Biochemist: The target is a VapC family toxin from Betaproteobacteria, and the site mixes greasy side chains with both acidic and basic ones. How does an antibody Fv cover the grease without stranding a charge?

Target: MPLLDASAILAYLHGEPGWQAVEPAILDGSAYASPVNVAEVLGKLIDRGVPPDDAQASLAILDLKPLPFAAQEATETARLRAQTRSRGLSLGDRACLATARLHGMAVVTADRVWLDLADSLRLDIQCIRPDASASH

Starting design: VH: QVQLVQSGAEVKKPGASVKVSCKASGYTFLVHAINWVRQAPGQGLEWMGNIIFYDGDTNYNEKFKNRVTMTRDTSTSTVYMELSSLRSEDTAVYYCARGPPSQWKYWGQGTLVTVSS VL: DIVMTQSPDSLAVSLGERATINCKSSQSLFLSQVNKNGLTWYQQKPGQPPKLLIYWASTRASGVPDRFSGSGSGTDFTLTISSLQAEDVAVYYCQNFYEYPVTFGGGTKVEIK

This is the structural model for those sequences.
């Protein structure tokens, strides 16, 4: 049950390196996203000049399964602040990690820095970017 | 139902430019890129690049990077591929195709561009 | 750039017999993140655009008959038509989507013997 962060979703939408690693979960209907990360994606599309209705329609086609972001997710997001502050993670990044931890989900991200947190947060974190040894 | 309709055949002189259009209909706004693929007479397929319809981001094949420009007009659901500094070896059928490179399910009918002196 | 090499260049097969088309890539197309290969197969008939057959090396596209199957991994891939029909006369292309640029094989022409 992969939980996609905003960077993974954007990589798929734009065909950025690693987009291929996201596609199977989209196609088989197993991909999840927090509403916080959906809001981040929509905001970035709007900042690029995409009309809001078109941005929403673009995400709707992906058919990402939503997860609630309620009081327990908010509390867990705050708990992660001390563990992640030195790494420069945003509120949205912590919301994704907190949601994954509460629901026992694997996290899929384009940000390799998150891999350093896997053990300390007891999370399965996958980075979509190709290994440095992979060919071009 | 999704259709991709391309502009008509073109005859050009070497050194000129050509601009081929690809209009999408049967709405689904489009997470998917529009890709351009060409095929010289009796030859195989060659990917030129793609454009993300809703924001205009592009990925070009390095072979064409300095000669190709892809643009889109969201109000008419149309993408354009412009190829400049044409040579006789640019004579080909130019196709647009919708989707990520993993699965181009929808293709335009093709546009023959003939470059002759 | 990943070079895609198809063999044979052409193939003549009797109706109802098996047709086998090979595709070899200059490097592995295997994506370990998803345990799948970044390869797609297309069919093209004269005067028509290509038609999607198989993606992710082995997944049949919607509406494609069961006689079409894809197999292989890493650098070696195969398209099989288990029982050739008259409407299967076409040129077949493999395509890399493991990385940019997207590259195609040279094509394999399949004809009725």
């Amino acid at each position: 049950m992969p939980l996609l962060d905003a960077s993974a979703i954007l990589a798929y939408l734009h065909g950025e390196p690693g987009w291929q690693a996201v596609e199977p979960a989209i196609l088989d209907g197993s991909a999840y996203a927090s509403p916080v990360n959906v809001a981040e994606v929509l905001g970035k599309l709007i900042d690029r000049g995409v009309p809001p209705d078109d941005a929403q329609a673009s995400l709707a086609i992906l058919d990402l399964k939503p997860l609630p972001f309620a009081a327990q997710e908010a509390t867990e997001t705050a708990r992660l602040r001390a563990q992640t502050r030195s790494r420069g993670l945003s509120l949205g990044d912590r919301a994704c990690l907190a949601t994954a931890r509460l629901h026992g989900m694997a996290v899929v991200t384009a940000d390799r820095v998150w891999l350093d947190l896997a053990d300390s947060l007891r999370l399965d974190i996958q980075c979509i970017r190709p290994d440095a040894s992979a060919s071009h | 139902q999704v259709q991709l309709v391309q502009s008509g055949a073109e005859v050009k002189k070497p050194g000129a430019s050509v601009k081929v259009s690809c209009k999408a209909s049967g709405y689904t706004f489009l997470v998917h890129a529009i890709n351009w693929v060409r095929q010289a007479p009796g030859q195989g397929l060659e990917w030129m690049g793609n454009i993300i319809f809703y924001d205009g981001d592009t990925n070009y094949n390095e072979k064409f990077k300095n000669r190709v420009t892809m643009t889109r007009d969201t109000s008419t659901s149309t993408v354009y591929m412009e190829l400049s500094s044409l040579r006789s070896e640019d004579t080909a059928v130019y196709y647009c195709a919708r989707g990520p490179p993993s699965q181009w399910k929808y293709w335009g009918q093709g546009t023959l561009v003939t470059v002759s002196s | 750039d990943i070079v895609m090499t198809q063999s044979p260049d052409s193939l003549a097969v009797s109706l109802g017999e098996r047709a086998t088309i090979n595709c070899k890539s200059s490097q592995s197309l295997f994506l370990s993140q998803v345990n799948k290969n970044g390869l797609t197969w297309y069919q093209q008939k004269p005067g028509q655009p290509p038609k999607l057959l198989i993606y992710w090396a082995s997944t049949r596209a919607s509406g494609v008959p069961d006689r079409f199957s894809g197999s292989g991994s890493g650098t070696d891939f195969t398209l099989t038509i288990s029982s050739l029909q008259a409407e299967d006369v076409a040129v077949y292309y493999c395509q890399n989507f493991y990385e940019y640029p997207v590259t195609f094989g040279g094509g394999t022409k399949v004809e009725i013997k």

Structural biologist: All structures and binding verdicts here are predictions, untested by experiment. Numbering runs sequentially along each chain, not by an antibody scheme. Initially, the heavy-chain CDR-H2 loop faces target His14 and Arg48, while CDR-H3 and the light-chain loops meet the target helix running from Trp19 to Pro24.

Biochemist: Does the variant with heavy-chain S102H and light-chain V34M and Y98Q bind more tightly than the start?

Structural biologist: No, far less tightly, by prediction. Heavy-chain Ser102 lies against target Trp19 and hydrogen-bonds to Glu23. Light-chain Val34 covers target Ala21 and Pro24, and the backbone of light-chain Tyr98 bonds to target Gln20. The variant has no reliable pose, so I can't single out a swap.

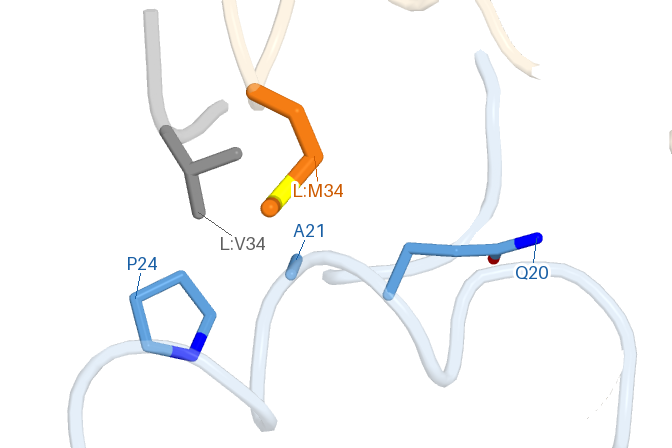
Light-chain V34M near target Gln20, Ala21 and Pro24, with the old side chain gray, the new one orange and target residues blue. Only one of the repeated predictions is pictured each time, with dashes for its possible hydrogen bonds; the discussion ignores those that don't recur across predictions.

Biochemist: Up, down or flat: binding after heavy-chain I52L, D55N and S102Y?

Structural biologist: Sharply down, in the prediction, again without a trustworthy pose. In CDR-H2, Ile52 touches target His14, while Asp55 bonds to that histidine and pairs with target Arg48. Asparagine gives up the charge, and tyrosine may crowd the serine's place.

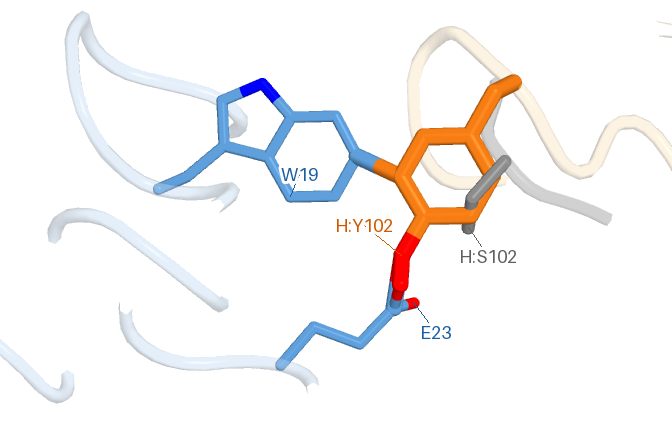
Heavy-chain S102Y beside target Trp19 and Glu23.

Biochemist: Is heavy-chain D57W with light-chain Q33M and K36F predicted to bind more strongly?

Structural biologist: No, it appears weaker, and its placement is uncertain. Tryptophan cannot replace heavy-chain Asp57's salt bridge to target Arg48. The CDR-L1 swaps put greasier side chains where Gln33 and Lys36 meet target Ala21 and Pro24, with no net benefit.

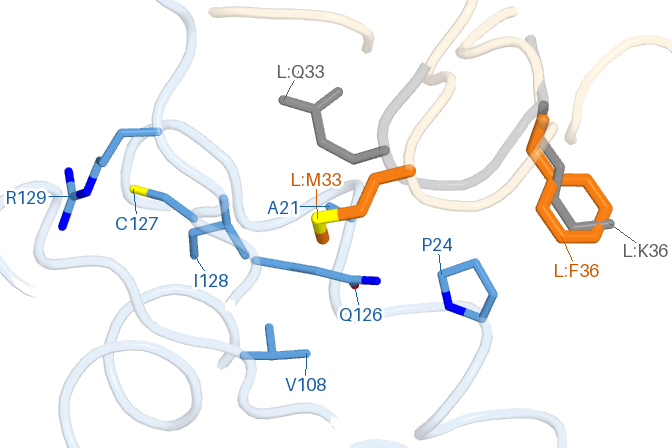
Light-chain Q33M and K36F near target Ala21, Pro24 and Cys127.

Biochemist: Suppose heavy-chain L30R and light-chain W56F are present. Is it a poorer binder?

Structural biologist: Yes, much poorer, as modelled, with no dependable pose. Heavy-chain Leu30 only grazes target Ser58, but Trp56 in CDR-L2 rests on target Gln20 and Pro24 and bonds to Glu23. Phenylalanine lacks the indole NH donor, so I suspect that swap more.

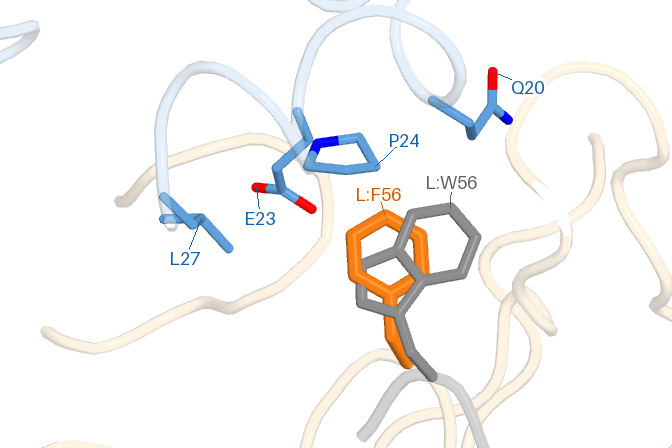
Light-chain W56F among target Gln20, Glu23, Pro24 and Leu27.

Biochemist: How do heavy-chain D55K and light-chain V102P look for binding?

Structural biologist: Unremarkable, with predicted binding about unchanged, so we keep the start. Heavy-chain Lys55 loses the aspartate's polar bonds and brings positive charge near target Arg48, yet packs against it and His14. Perhaps that packing compensates. Light-chain position 102, in CDR-L3, has no lasting target contact either way.

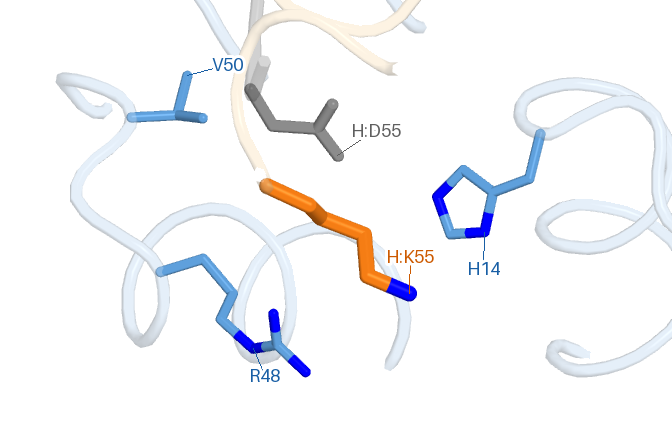
Heavy-chain D55K near target His14, Arg48 and Val50.

Biochemist: Do heavy-chain Y54A and light-chain Y98E make it stickier?

Structural biologist: No, it is predicted to be less sticky. Heavy-chain Tyr54 covers target Leu45 and Val50, whereas alanine hardly reaches Val50. Light-chain Glu98 retains the backbone bond to target Gln20, so the lost hydrophobic cover is the likelier cause.

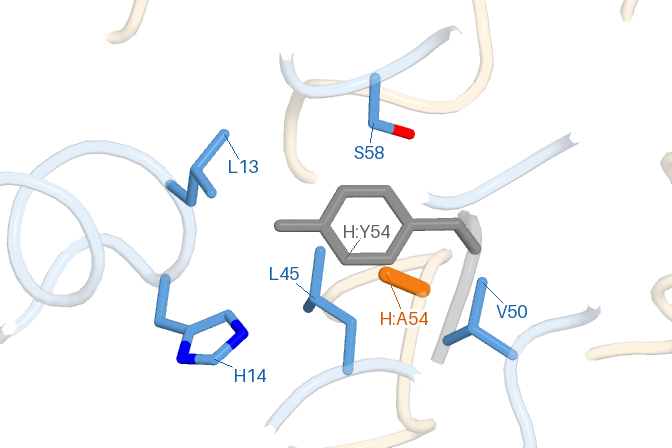
Heavy-chain Y54A near target Leu45 and Val50.

Biochemist: Does the light-chain Y98N and Y100D variant bind more tightly than the start?

Structural biologist: Yes, more tightly, by prediction, and it becomes the best design so far. In CDR-L3, Asn98 keeps the backbone bond to target Gln20. Tyr100 only brushes target Gly15 and Trp19, and aspartate makes no stable contact. Elsewhere, heavy-chain Pro100 and light-chain Tyr55 reach target Leu27, and light-chain Gln33 bonds to target Cys127's backbone, though heavy-chain Ser102 stops packing on target Trp19. Any benefit seems indirect.

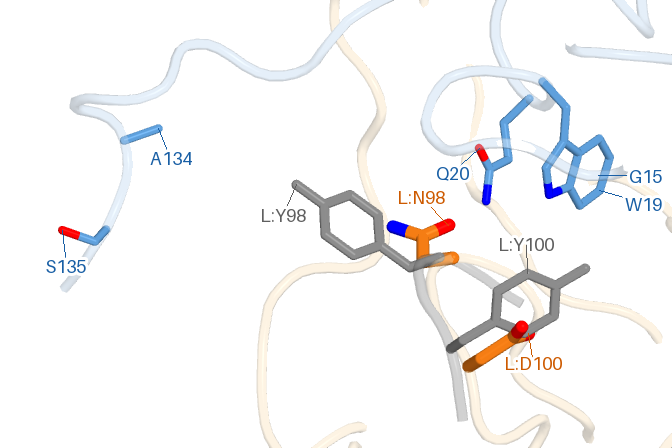
Light-chain Y98N and Y100D near target Gly15, Trp19 and Gln20.

Biochemist: Building on that, is binding up, down or flat after heavy-chain D55L and P100N?

Structural biologist: Up, in the prediction, so both swaps stay. By now heavy-chain Asp55 only skims target His14 and Arg48, whereas leucine packs against both, suggesting that nonpolar contact suits this spot. In CDR-H3, Asn100 trades proline's contact with target Leu27 for a hydrogen bond to Tyr12. Heavy-chain Tyr54 also shifts from target His14 and Leu45 to Pro51 and Asp54, so the credit can't be divided.

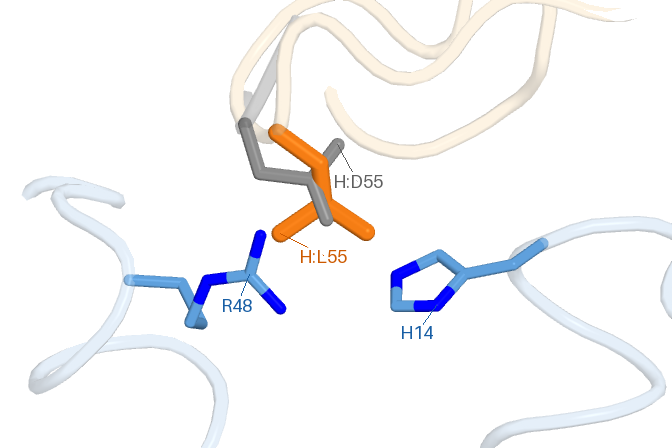
Heavy-chain D55L beside target His14 and Arg48, with the old binder laid onto the new pose.

Biochemist: Are heavy-chain V31F and S102H with light-chain V34L predicted to strengthen binding?

Structural biologist: No, it appears far weaker, with no convincing pose. Val31 in CDR-H1 fits against target Leu13 and Ser58, light-chain Val34 against target Ala21 and Pro24, and heavy-chain Ser102 against target Trp19 and Glu23. Every swap enlarges a contacting residue, so crowding is plausible.

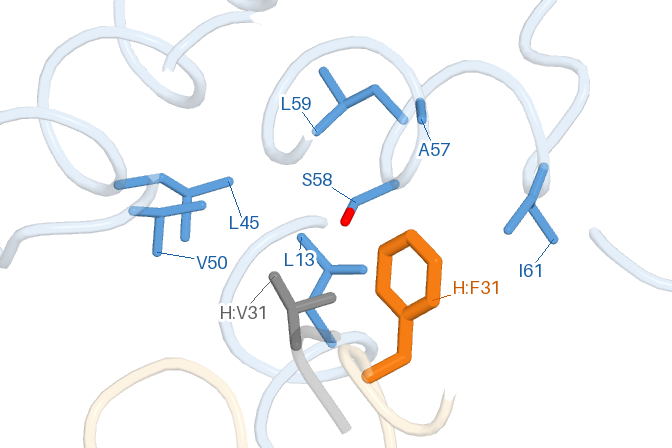
Heavy-chain V31F near target Leu13, Ser58 and Ile61.

Biochemist: Suppose we add light-chain L31I, N98R and V102P. Does it become a poorer binder?

Structural biologist: No, a better one, as modelled, and all three carry forward. Light-chain Ile31 touches target Gln20 as leucine does, Arg98 preserves the backbone bond to that residue, and Pro102 stays out of contact. The contacts don't explain the gain.

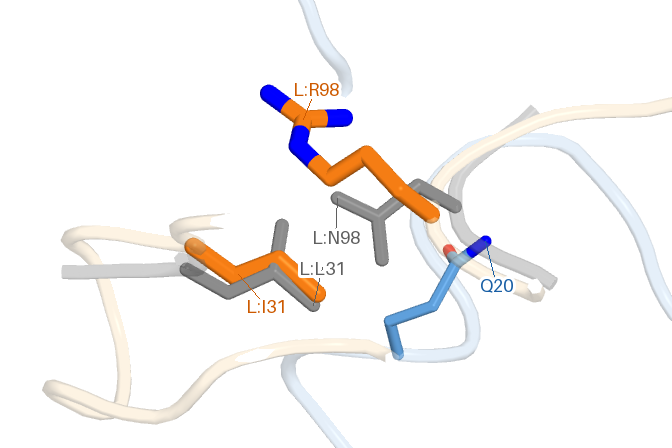
Light-chain L31I and N98R around target Gln20.

Biochemist: How do heavy-chain Y27D and Y54K look?

Structural biologist: Predicted binding is about level, so neither is kept. In CDR-H1, Asp27 loses tyrosine's faint contact with target Ile61. Heavy-chain Lys54 gives up the ring's packing on target Val50 and Pro51 but forms a salt bridge with target Asp54, while heavy-chain Leu55 moves onto target Leu13 and Val50. Those gains may offset the losses.

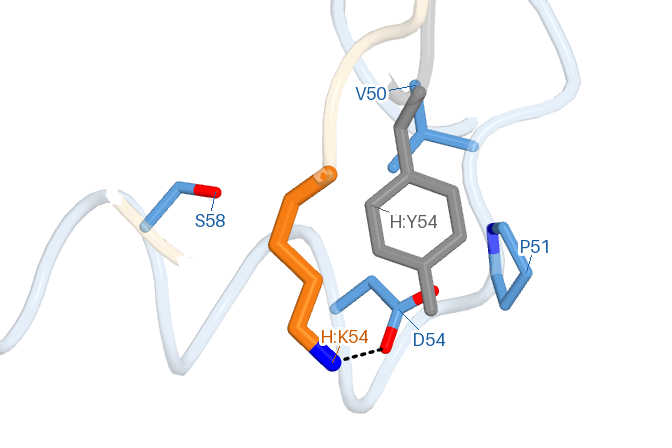
Heavy-chain Y54K near target Val50, Pro51 and Asp54.

Biochemist: Do heavy-chain P101A and light-chain I31L make it stickier?

Structural biologist: No, much less sticky, by prediction. Pro101 in CDR-H3 contacts target Tyr12 and Trp19. Alanine loses Tyr12, though its backbone bonds to target Glu23. Light-chain Leu31 still touches target Gln20 and adds Ala21, but packing elsewhere on target His14, Asp54 and Gln20 is lost. Since earlier designs tolerate that leucine, I suspect the missing proline ring and its rigidity.

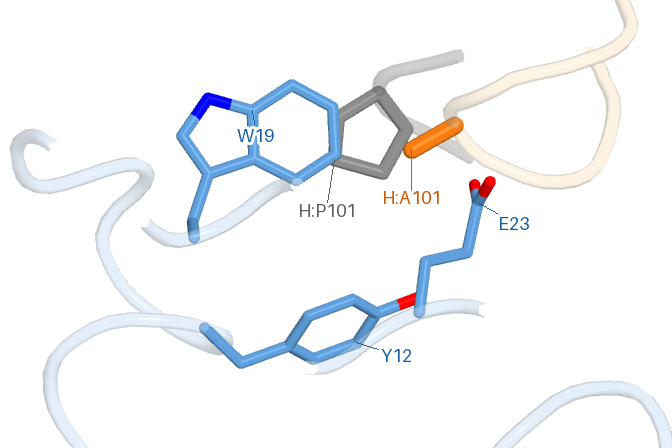
Heavy-chain P101A beside target Tyr12, Trp19 and Glu23.

Biochemist: Does heavy-chain S102K with light-chain Y55F bind more tightly than the best design so far?

Structural biologist: No, far less tightly, as computed, and no pose is credible. Lysine could in principle pair with target Glu23, but heavy-chain Ser102 already bonds to it through both backbone and side chain, and a long replacement may not fit. The light-chain framework swap removes only a hydroxyl from the ring touching target Leu27.

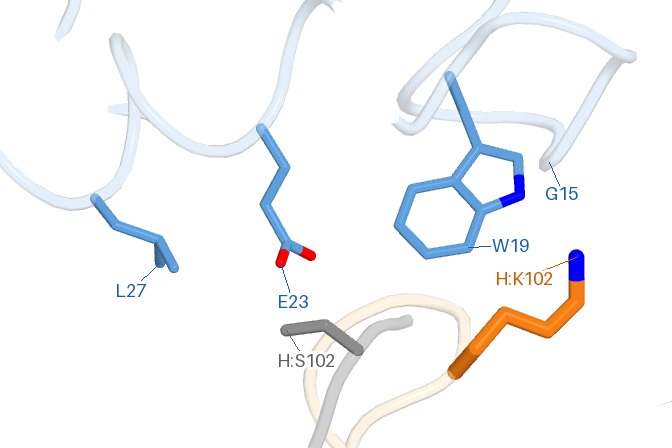
Heavy-chain S102K near target Trp19 and Glu23, with the variant laid onto the earlier design's pose.

Biochemist: Up, down or flat after heavy-chain L30T and S102D?

Structural biologist: Steeply down, in the prediction. Heavy-chain Thr30 loses only a marginal contact with target Ser58. Heavy-chain Asp102 still touches target Trp19, but loses serine's hydrogen bonds and sets a negative charge beside target Glu23. Repulsion probably contributes.

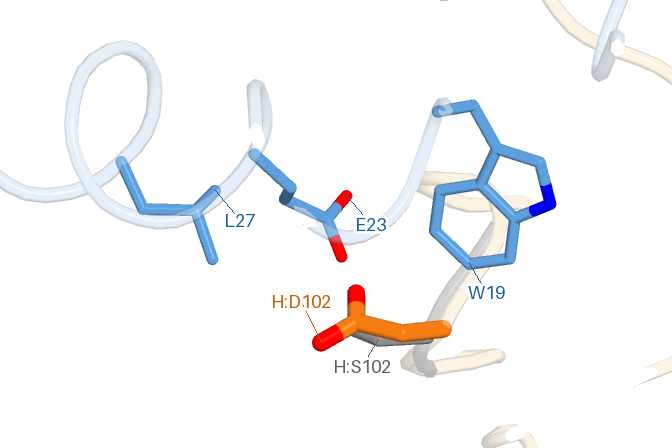
Heavy-chain S102D beside target Trp19, Glu23 and Leu27.

Biochemist: Which design comes out best overall?

Structural biologist: The one with heavy-chain D55L and P100N and light-chain L31I, Y98R, Y100D and V102P. It is predicted to bind far better than the start, with a confidently modelled interface.

Final design: VH: QVQLVQSGAEVKKPGASVKVSCKASGYTFLVHAINWVRQAPGQGLEWMGNIIFYLGDTNYNEKFKNRVTMTRDTSTSTVYMELSSLRSEDTAVYYCARGNPSQWKYWGQGTLVTVSS VL: DIVMTQSPDSLAVSLGERATINCKSSQSLFISQVNKNGLTWYQQKPGQPPKLLIYWASTRASGVPDRFSGSGSGTDFTLTISSLQAEDVAVYYCQNFREDPPTFGGGTKVEIK

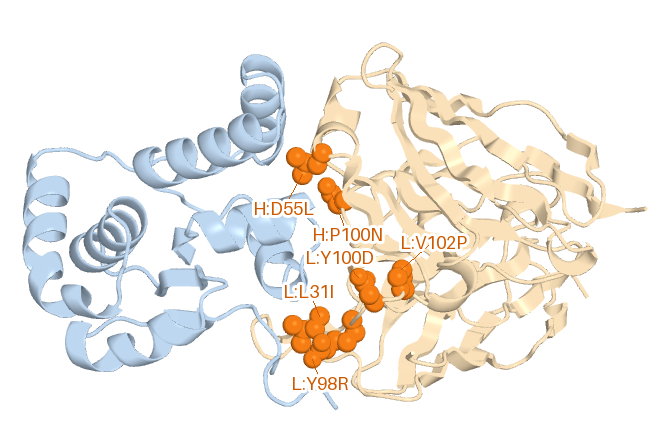
The whole final complex, with the target pale blue, the binder pale orange and side chains that differ from the start as orange spheres.

Biochemist: So what does this target want?

Structural biologist: The predictions favor a compact CDR-H3, with Pro101 against target Tyr12 and Trp19 and a small hydrogen-bonding Ser102 at target Glu23. Every variant replacing that serine fares far worse, though always alongside other swaps.

In CDR-H2, they favor leucine at 55 against target His14 and Arg48, with Asp57 supplying the salt bridge. Heavy-chain position 54 seems to need reach, since tyrosine or lysine serves where alanine appears not to.

On the light chain, they favor Trp56 bonding to target Glu23, with Ile31 and Phe97 against target Gln20. Position 98 binds through its backbone and accepts quite different side chains. Avoid bulk or charge at heavy-chain 102, and be wary of enlarging heavy-chain Val31 or light-chain Val34.